Student: The target is a caspase family p20 domain-containing protein from Eleutherodactylus coqui: MDYPEKGLCVIINMEEFSKGLDRREGSDCDVKSIEGVFEIIGFTVKVLTDETCPELLNSLKKVAEEDHSKRSCFVCVIMSHGKEGKFFCSDNKSFEDDKLFDLFNGKNCRSLVGKPKVFFLQVI

The starting nanobody, numbered sequentially along its chain, is: QVQLQESGGGLVQAGGSLRLSCAASRSLDGSIFMNWYRQPPGMQRELVATIASTGSKYYADSVKGRFTISRDRARNTVYLQMNSLKPEDTGVYYCNALLFDPRSGHFSIYWGQGTQVTVSS

Predicted starting complex, target first:
Amino acid sequence: MDYPEKGLCVIINMEEFSKGLDRREGSDCDVKSIEGVFEIIGFTVKVLTDETCPELLNSLKKVAEEDHSKRSCFVCVIMSHGKEGKFFCSDNKSFEDDKLFDLFNGKNCRSLVGKPKVFFLQVI
Amino acid sequence: QVQLQESGGGLVQAGGSLRLSCAASRSLDGSIFMNWYRQPPGMQRELVATIASTGSKYYADSVKGRFTISRDRARNTVYLQMNSLKPEDTGVYYCNALLFDPRSGHFSIYWGQGTQVTVSS
């Protein structure tokens, strides 16, 4: 990895849910922990908090549309409730993991082609 | 489940040294980062040092050249060697681990209970 910038680290944190799912207590401390670590190693960190699934999709599309050509890699950290293959947004709608991965594939995010794209999932 | 336990804190005069230990209840081979944070009196918790699974080490500017993070995989322990201590280094020091399971794609975050470090002038 010999690009001038390390890259983006997008942290998706769902703490409050509109229906039925328990509040994820302590998630703000966890976010600050992850944010601090990625910042000190050189990432630009963006935190998306308590978005609905439509809001999250829109935010992630904007991230995929950025020009990543000067960036070495992309990191995405998901912290929410979930099940195998999906996580929940603040509106209790589900977001498929594969949909997330597809937003940053070679077709949808050309400037990340051939670069590491790392997804960390903390779902409960 | 991983339990993290810090030790080695105490009272020390400015210019002195302390070595903090963070013992894990089981192997941390899945860890991507092991971290030391501190919380100075009346302030927010701040990152002090991190060691990546690759062995790469990173430090806050305020401690560079004075503090060294290291890892003993056999003892499941991470250390923070603190030299040339200043009163500004006073605070509660916390161990933190970010563990990743590549089979499930999940990661977990663990915090220790903290150990007090007090540096008198």
């Amino acid at each position: 990895m010999d690009y001038p910038e390390k890259g983006l680290c997008v942290i998706i944190n769902m703490e409050e849910f509109s229906k039925g799912l328990d509040r994820r207590e302590g998630s703000d401390c966890d976010v600050k922990s992850i944010e601090g670590v990625f910042e000190i190693i050189g990432f630009t960190v963006k935190v998306l908090t308590d978005e609905t699934c439509p809001e999250l999709l829109n935010s992630l599309k904007k991230v995929a549309e950025e020009d990543h050509s000067k960036r070495s890699c992309f990191v995405c950290v998901i912290m929410s409730h979930g099940k195998e293959g999906k996580f929940f947004c603040s509106d209790n709608k589900s977001f498929e993991d594969d949909k997330l991965f597809d937003l940053f594939n070679g077709k949808n995010c050309r400037s990340l082609v051939g670069k590491p794209k790392v997804f960390f999932l903390q779902v409960i | 489940q991983v339990q993290l336990q810090e030790s080695g804190g105490g009272l020390v005069q400015a210019g002195g040294s302390l070595r903090l230990s963070c013992a894990a209840s089981r192997s941390l081979d899945g860890s991507i980062f092991m971290n030391w944070y501190r919380q100075p009196p009346g302030m927010q918790r701040e990152l002090v040092a991190t060691i990546a699974s690759t062995g790469s080490k990173y430090y806050a500017d305020s401690v560079k050249g004075r503090f060294t993070i290291s890892r003993d995989r056999a003892r499941n322990t991470v250390y923070l060697q603190m030299n040339s201590l200043k009163p500004e280094d006073t605070g509660v020091y916390y161990c933190n681990a970010l563990l990743f399971d590549p089979r499930s794609g999940h990661f977990s975050i663990y915090w220790g209970q903290g150990t007090q470090v007090t540096v008198s002038s």

Tutor: The structures and binding effects here are model predictions, so experiments might show something different.

Student: The binder's Asn35 in CDR1 grazes the target's Val37, and Tyr59 in CDR2 grazes Ile40. Is the Asn35Arg, Tyr59Trp mutant a predicted improvement?

Tutor: No, a regression. No reliable pose emerges. Either larger side chain might crowd the target helix, but their effects can't be separated. The starting design remains the reference.

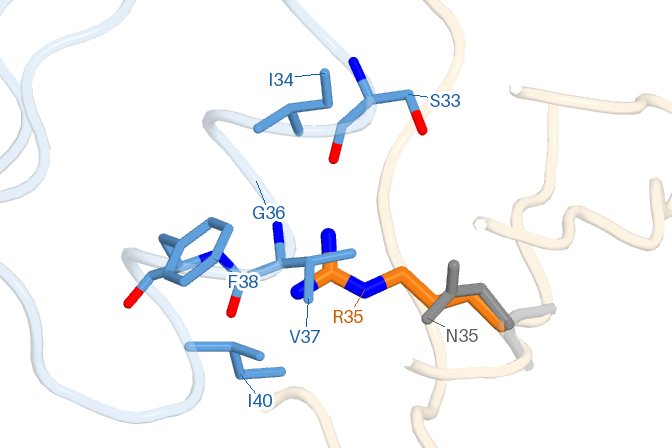
Asn35Arg overlaid on the earlier pose near Ser33 and Val37, with the old side chain gray, the new one orange and target residues blue. Throughout, dashed lines are the polar contacts of just the one model drawn; the text follows the consensus of the predictions, so the two can differ.

Student: In CDR3, Gly105 skims the target's Phe119, Phe120 and Leu121, while His106 packs against Leu121 and Val123. Is Gly105Arg with His106Thr predicted to bind less well?

Tutor: No, far better, and it becomes the reference. Arg105 lies against the target's Phe101 and forms a backbone hydrogen bond with Leu121, while Thr106 only brushes Phe120 and Leu121. Pairing with the target's backbone may anchor the loop, though neither substitution can take sole credit.

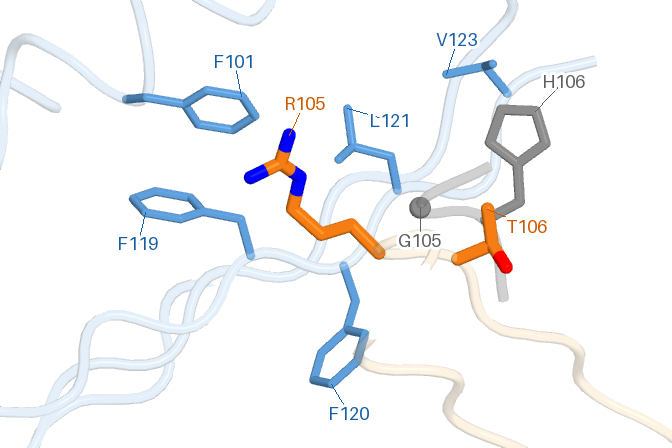
Gly105Arg and His106Thr beside the target's Phe101, Phe120 and Leu121.

Student: The binder's Asn35 lightly touches the target's Ser33 and Val37. Is predicted binding up, down or flat after Asn35Tyr alone?

Tutor: Sharply down, without a dependable pose. Like arginine earlier, tyrosine may be too bulky so close to the helix.

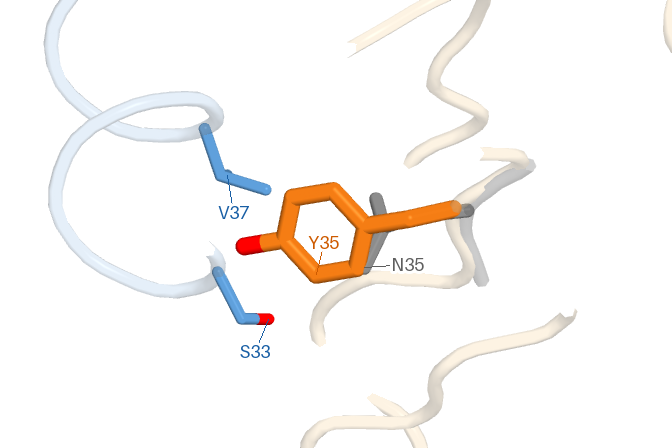
Asn35Tyr overlaid on the earlier pose, by the target's Ser33 and Val37.

Student: Tyr58 in CDR2 rests on the target's Ile40 and Ile41, and Leu98 in CDR3 on Ser33, Ile34 and Val37. Assume Tyr58Leu and Leu98Tyr are introduced. Is binding predicted to drop?

Tutor: Yes, steeply, and the binder can't be placed with confidence. A rigid ring at 98 may fit poorly against the helix, but Leu58 could also contribute.

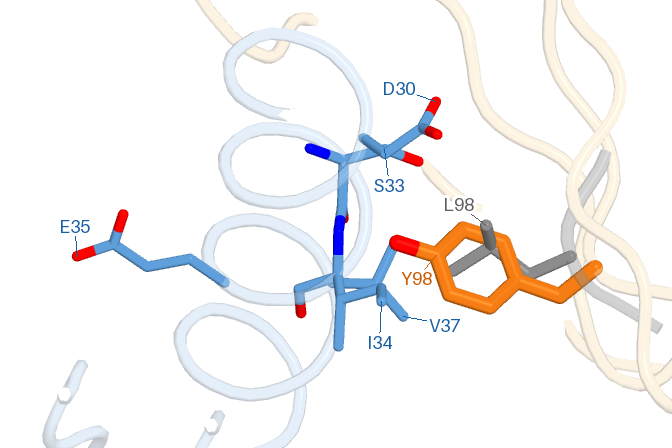
Leu98Tyr overlaid on the earlier pose, near the target's Ser33, Ile34 and Val37.

Student: Phe107 in CDR3 contacts the target's Ile34, Val77, Met79, Phe120, Leu121 and Gln122. Is the predicted effect of Phe107Lys on affinity positive, negative or null?

Tutor: Strongly negative, with no convincing pose. That patch is mostly hydrophobic, so burying a charge there is probably costly.

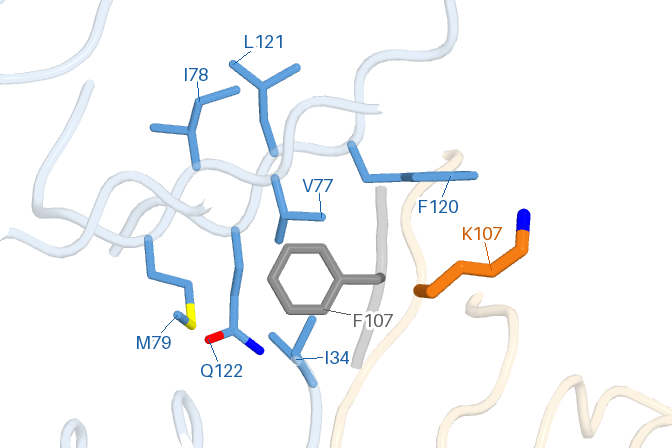
Phe107Lys overlaid on the earlier pose, among the target's Ile34, Val77, Met79 and Phe120.

Student: Phe33 in CDR1 sits on the target's Val37 and Ile41, and Thr106 brushes Phe120 and Leu121. Does Phe33Met with Thr106Val improve predicted binding?

Tutor: No, it is a large regression, leaving the pose uncertain. Methionine may be a poor replacement for the broad aromatic face, though Val106 could share the blame.

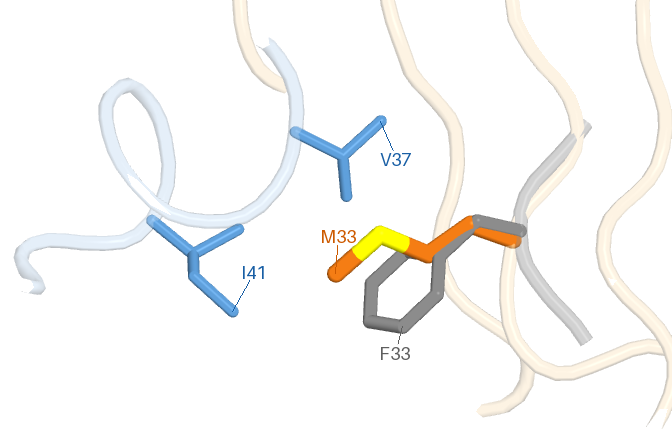
Phe33Met overlaid on the earlier pose, next to the target's Val37 and Ile41.

Student: Phe33 covers that same patch, while the binder's Arg105 contacts the target's Phe101 and bonds to Leu121's backbone. Is Phe33Asp with Arg105Asn expected to bind less well?

Tutor: Yes, much less well, and no trustworthy pose appears. Aspartate would bring a charge to a nonpolar surface, and asparagine may be too short to reach Phe101. Either could be responsible.

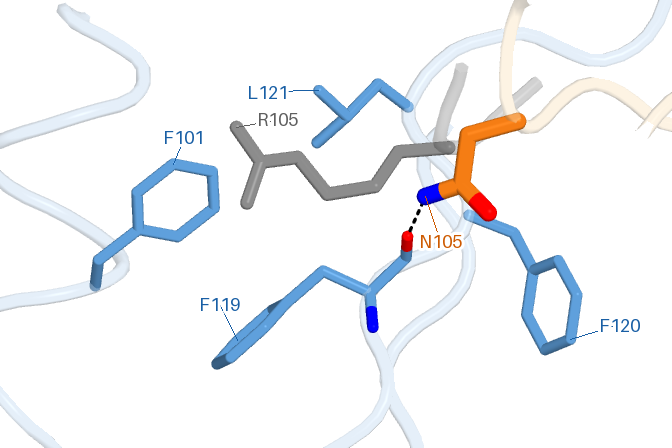
Arg105Asn with the target's Phe101, Phe119, Phe120 and Leu121.

Student: Phe100 in CDR3 meets the target's Phe38 and Phe120. Up, down or flat for predicted binding after Phe100Trp?

Tutor: Down by a lot. Trp100 keeps Phe120 but loses Phe38, and the binder's Leu98 comes off the target's Ser33 and Val37. The larger ring may disturb neighboring packing, although other contacts form, so the size of the loss isn't fully explained.

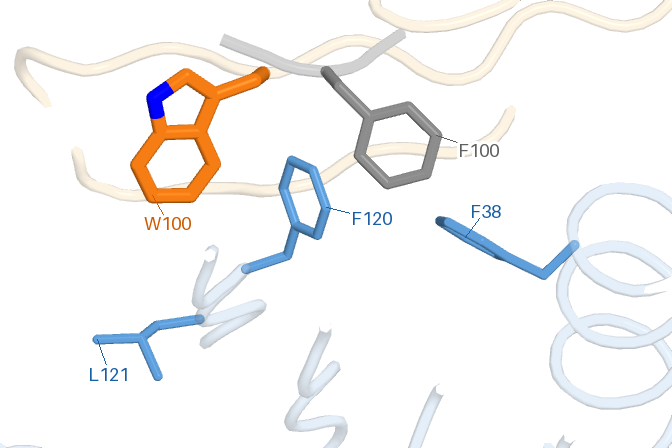
Phe100Trp beside the target's Phe38 and Phe120.

Student: The binder's Phe107 still occupies the patch around the target's Ile34, Val77, Met79 and Phe120. With Phe107Leu, is binding predicted to drop?

Tutor: No, it's predicted to rise, making this the reference. Leu107 packs against Ile34 and Phe120 and adds a backbone hydrogen bond to Leu121. It touches less, but stays hydrophobic, unlike lysine, and its smaller size may let the backbones pair more easily.

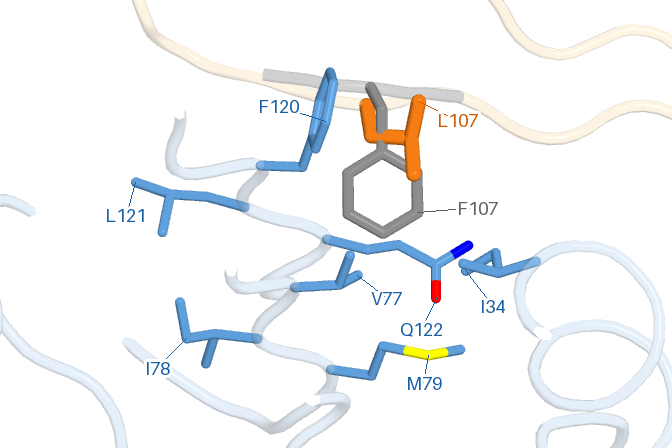
Phe107Leu near the target's Ile34, Phe120 and Leu121.

Student: Ile109 in CDR3 leans on the target's Asp30 and Ile34. Is the modelled effect of Ile109Met positive, negative or null?

Tutor: Positive, so it is carried forward. Met109 keeps both contacts and gains a backbone hydrogen bond with the target's Ile124, which the binder's Ser108 now packs against. An unbranched, flexible side chain may help the loop follow the target strand.

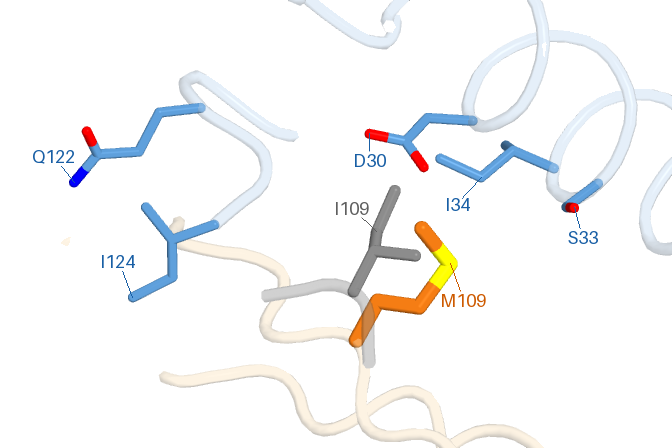
Ile109Met with the target's Asp30, Ile34 and Ile124.

Student: The binder's Leu98 now contacts the target's Val37, and Arg105 contacts Phe101 and Leu121, keeping its backbone bond. Is Leu98Arg with Arg105Lys a predicted improvement?

Tutor: No, a major regression, with no settled pose. Lysine preserves the charge at 105, so I suspect the new charge beside nonpolar Val37, but the pair doesn't establish that.

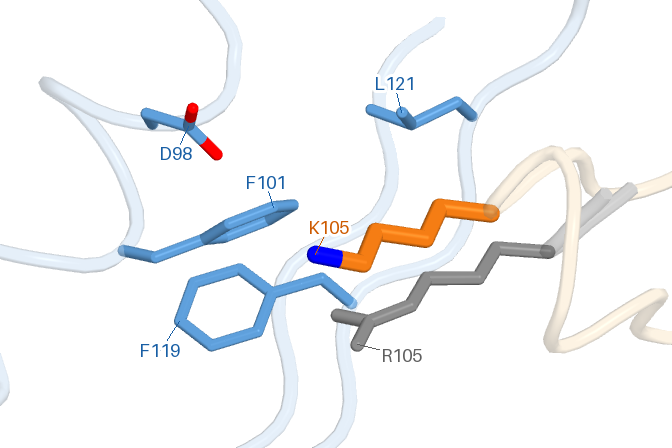
Arg105Lys near the target's Asp98, Phe101 and Leu121.

Student: The binder's Tyr58 rests on the target's Ile40 and Ile41, and Leu98 on Val37. Is Tyr58Pro with Leu98Met predicted to bind less well?

Tutor: No, better, and it becomes the reference. Pro58 retains both isoleucine contacts, while Met98 reaches Ile34 as well as Val37. Methionine may adapt to the helix where tyrosine and arginine cannot, though proline could equally supply the gain.

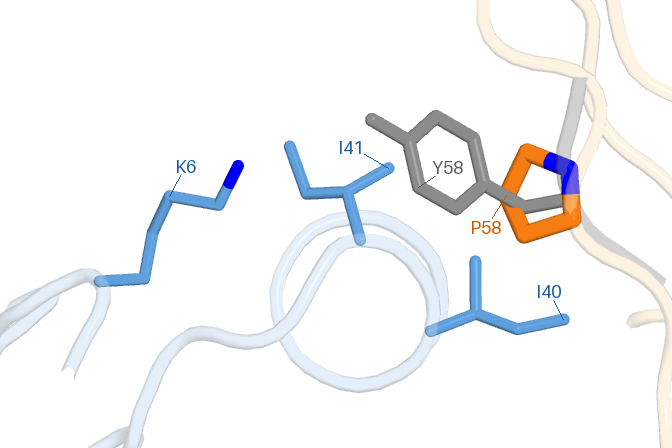
Tyr58Pro with the target's Lys6, Ile40 and Ile41.

Student: Ile32 in CDR1 touches the target's Phe120, and Thr106 now lies against Gln122 and Ile124. Is predicted binding up, down or flat after Ile32Thr and Thr106Val?

Tutor: Down. Thr32 has no stable target contact, Val106 shifts to Val123, and the binder's Leu107 leaves Phe120. Thinner hydrophobic cover on Phe120 may be the cost, but either substitution could cause it.

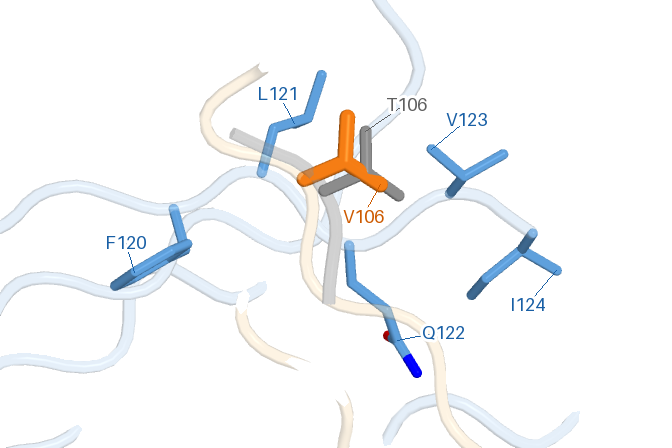
Thr106Val along the target's Gln122, Val123 and Ile124.

Student: Ser108 in CDR3 packs against the target's Ile124. Assuming Ser108Asn, is binding predicted to drop?

Tutor: No, it's predicted to stay about level, and the reference keeps serine. Asn108 only grazes Ile124, suggesting that this contact contributes little.

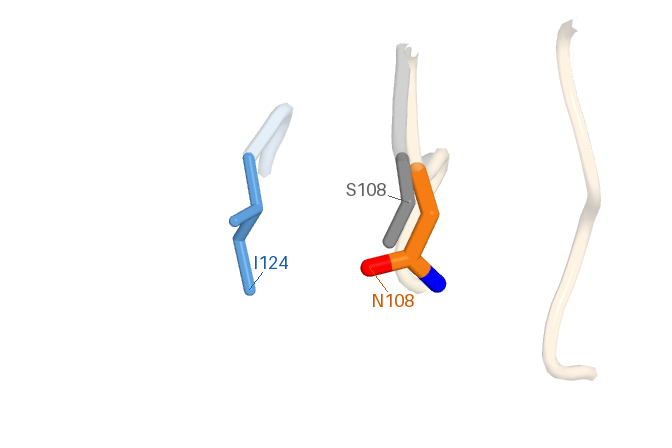
Ser108Asn beside the target's Ile124.

Student: The binder's Leu107 now contacts the target's Phe120 and Val123, with backbone hydrogen bonds to Gln122 and Ile124. Is the predicted effect of reverting it, Leu107Phe, positive, negative or null?

Tutor: Negative. Phe107 packs against Ile34 and Phe120 but lacks both backbone bonds, and the binder's Met109 loses Val123. This supports the idea that the ring hinders strand pairing.

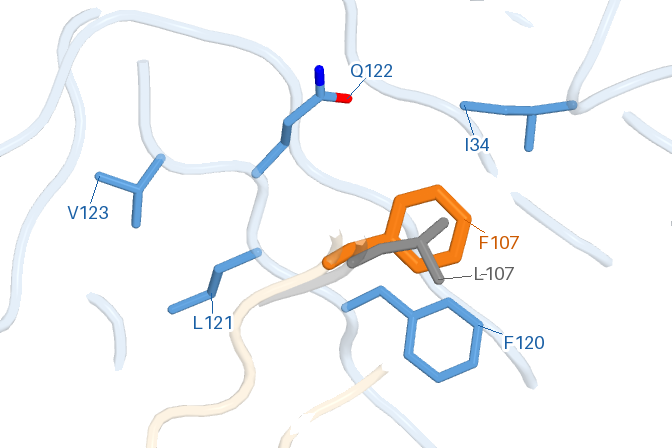
Leu107Phe among the target's Ile34, Phe120, Gln122 and Val123.

Student: The binder's Phe33 covers the target's Val37, Phe38 and Ile41, and Thr106 meets Gln122 and Ile124. Does Phe33Asn with Thr106Ser improve predicted binding?

Tutor: No, it is a large regression. Asn33 barely reaches Val37, Ser106 keeps only Gln122, and the binder's Ile32 loses Phe120. Uncovering the hydrophobic patch probably hurts, though the serine may too.

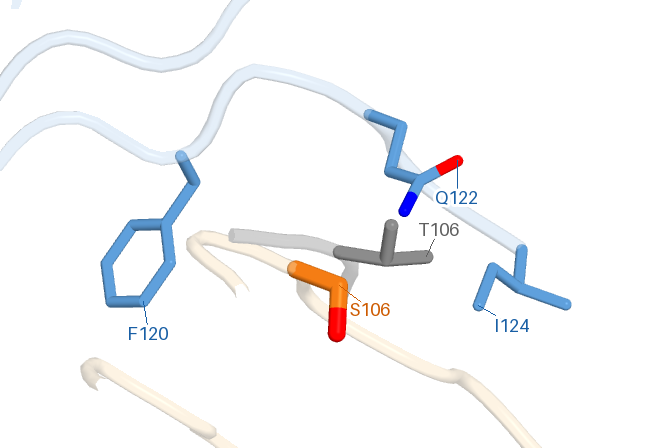
Thr106Ser near the target's Phe120, Gln122 and Ile124.

Student: Which design comes out best overall?

Tutor: The one carrying Tyr58Pro, Leu98Met, Gly105Arg, His106Thr, Phe107Leu and Ile109Met. It has a confidently modelled interface and is predicted to bind far better than the start: QVQLQESGGGLVQAGGSLRLSCAASRSLDGSIFMNWYRQPPGMQRELVATIASTGSKPYADSVKGRFTISRDRARNTVYLQMNSLKPEDTGVYYCNAMLFDPRSRTLSMYWGQGTQVTVSS

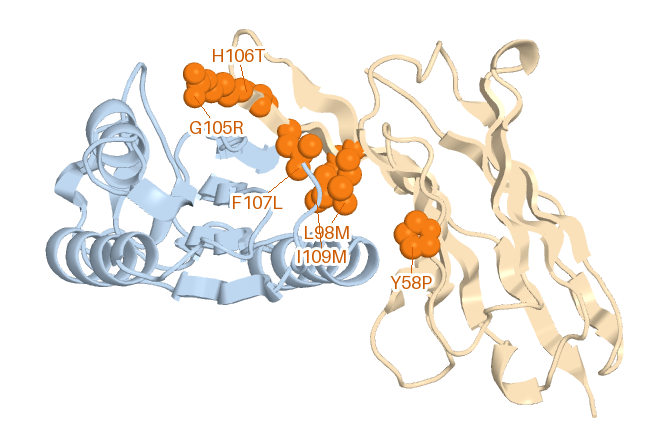
The whole final complex, with the target pale blue, the binder pale orange and the side chains that differ from the start as orange spheres.

Student: What does this target want from a binder?

Tutor: The predictions favor hydrophobic cover on its helix, together with CDR3 backbone pairing along its Leu121 to Ile124 stretch. In that pairing, long Arg105 reaches the target's Phe101, Thr106 lies against Gln122 and Ile124, medium-sized nonpolar Leu107 meets Phe120, and flexible Met109 spans Ile34 and Val123. Position 108 accepts serine or asparagine.

On the helix, they favor aromatic Phe33 over the target's Val37, Phe38 and Ile41, with Pro58 and Met98 as nonpolar partners on either side of that patch. The binder's Ile32 and Phe100 cover the target's Phe120. Framework residues Tyr37, Gln44, Leu47 and Trp111 also contact the helix, but are never varied.

They disfavor bulk at binder position 35, tryptophan at 100, and lysine or phenylalanine at 107. Replacing Phe33, Arg105 or Thr106, making 32 polar, or putting tyrosine or arginine at 98 also looks risky, though that evidence comes only from paired substitutions.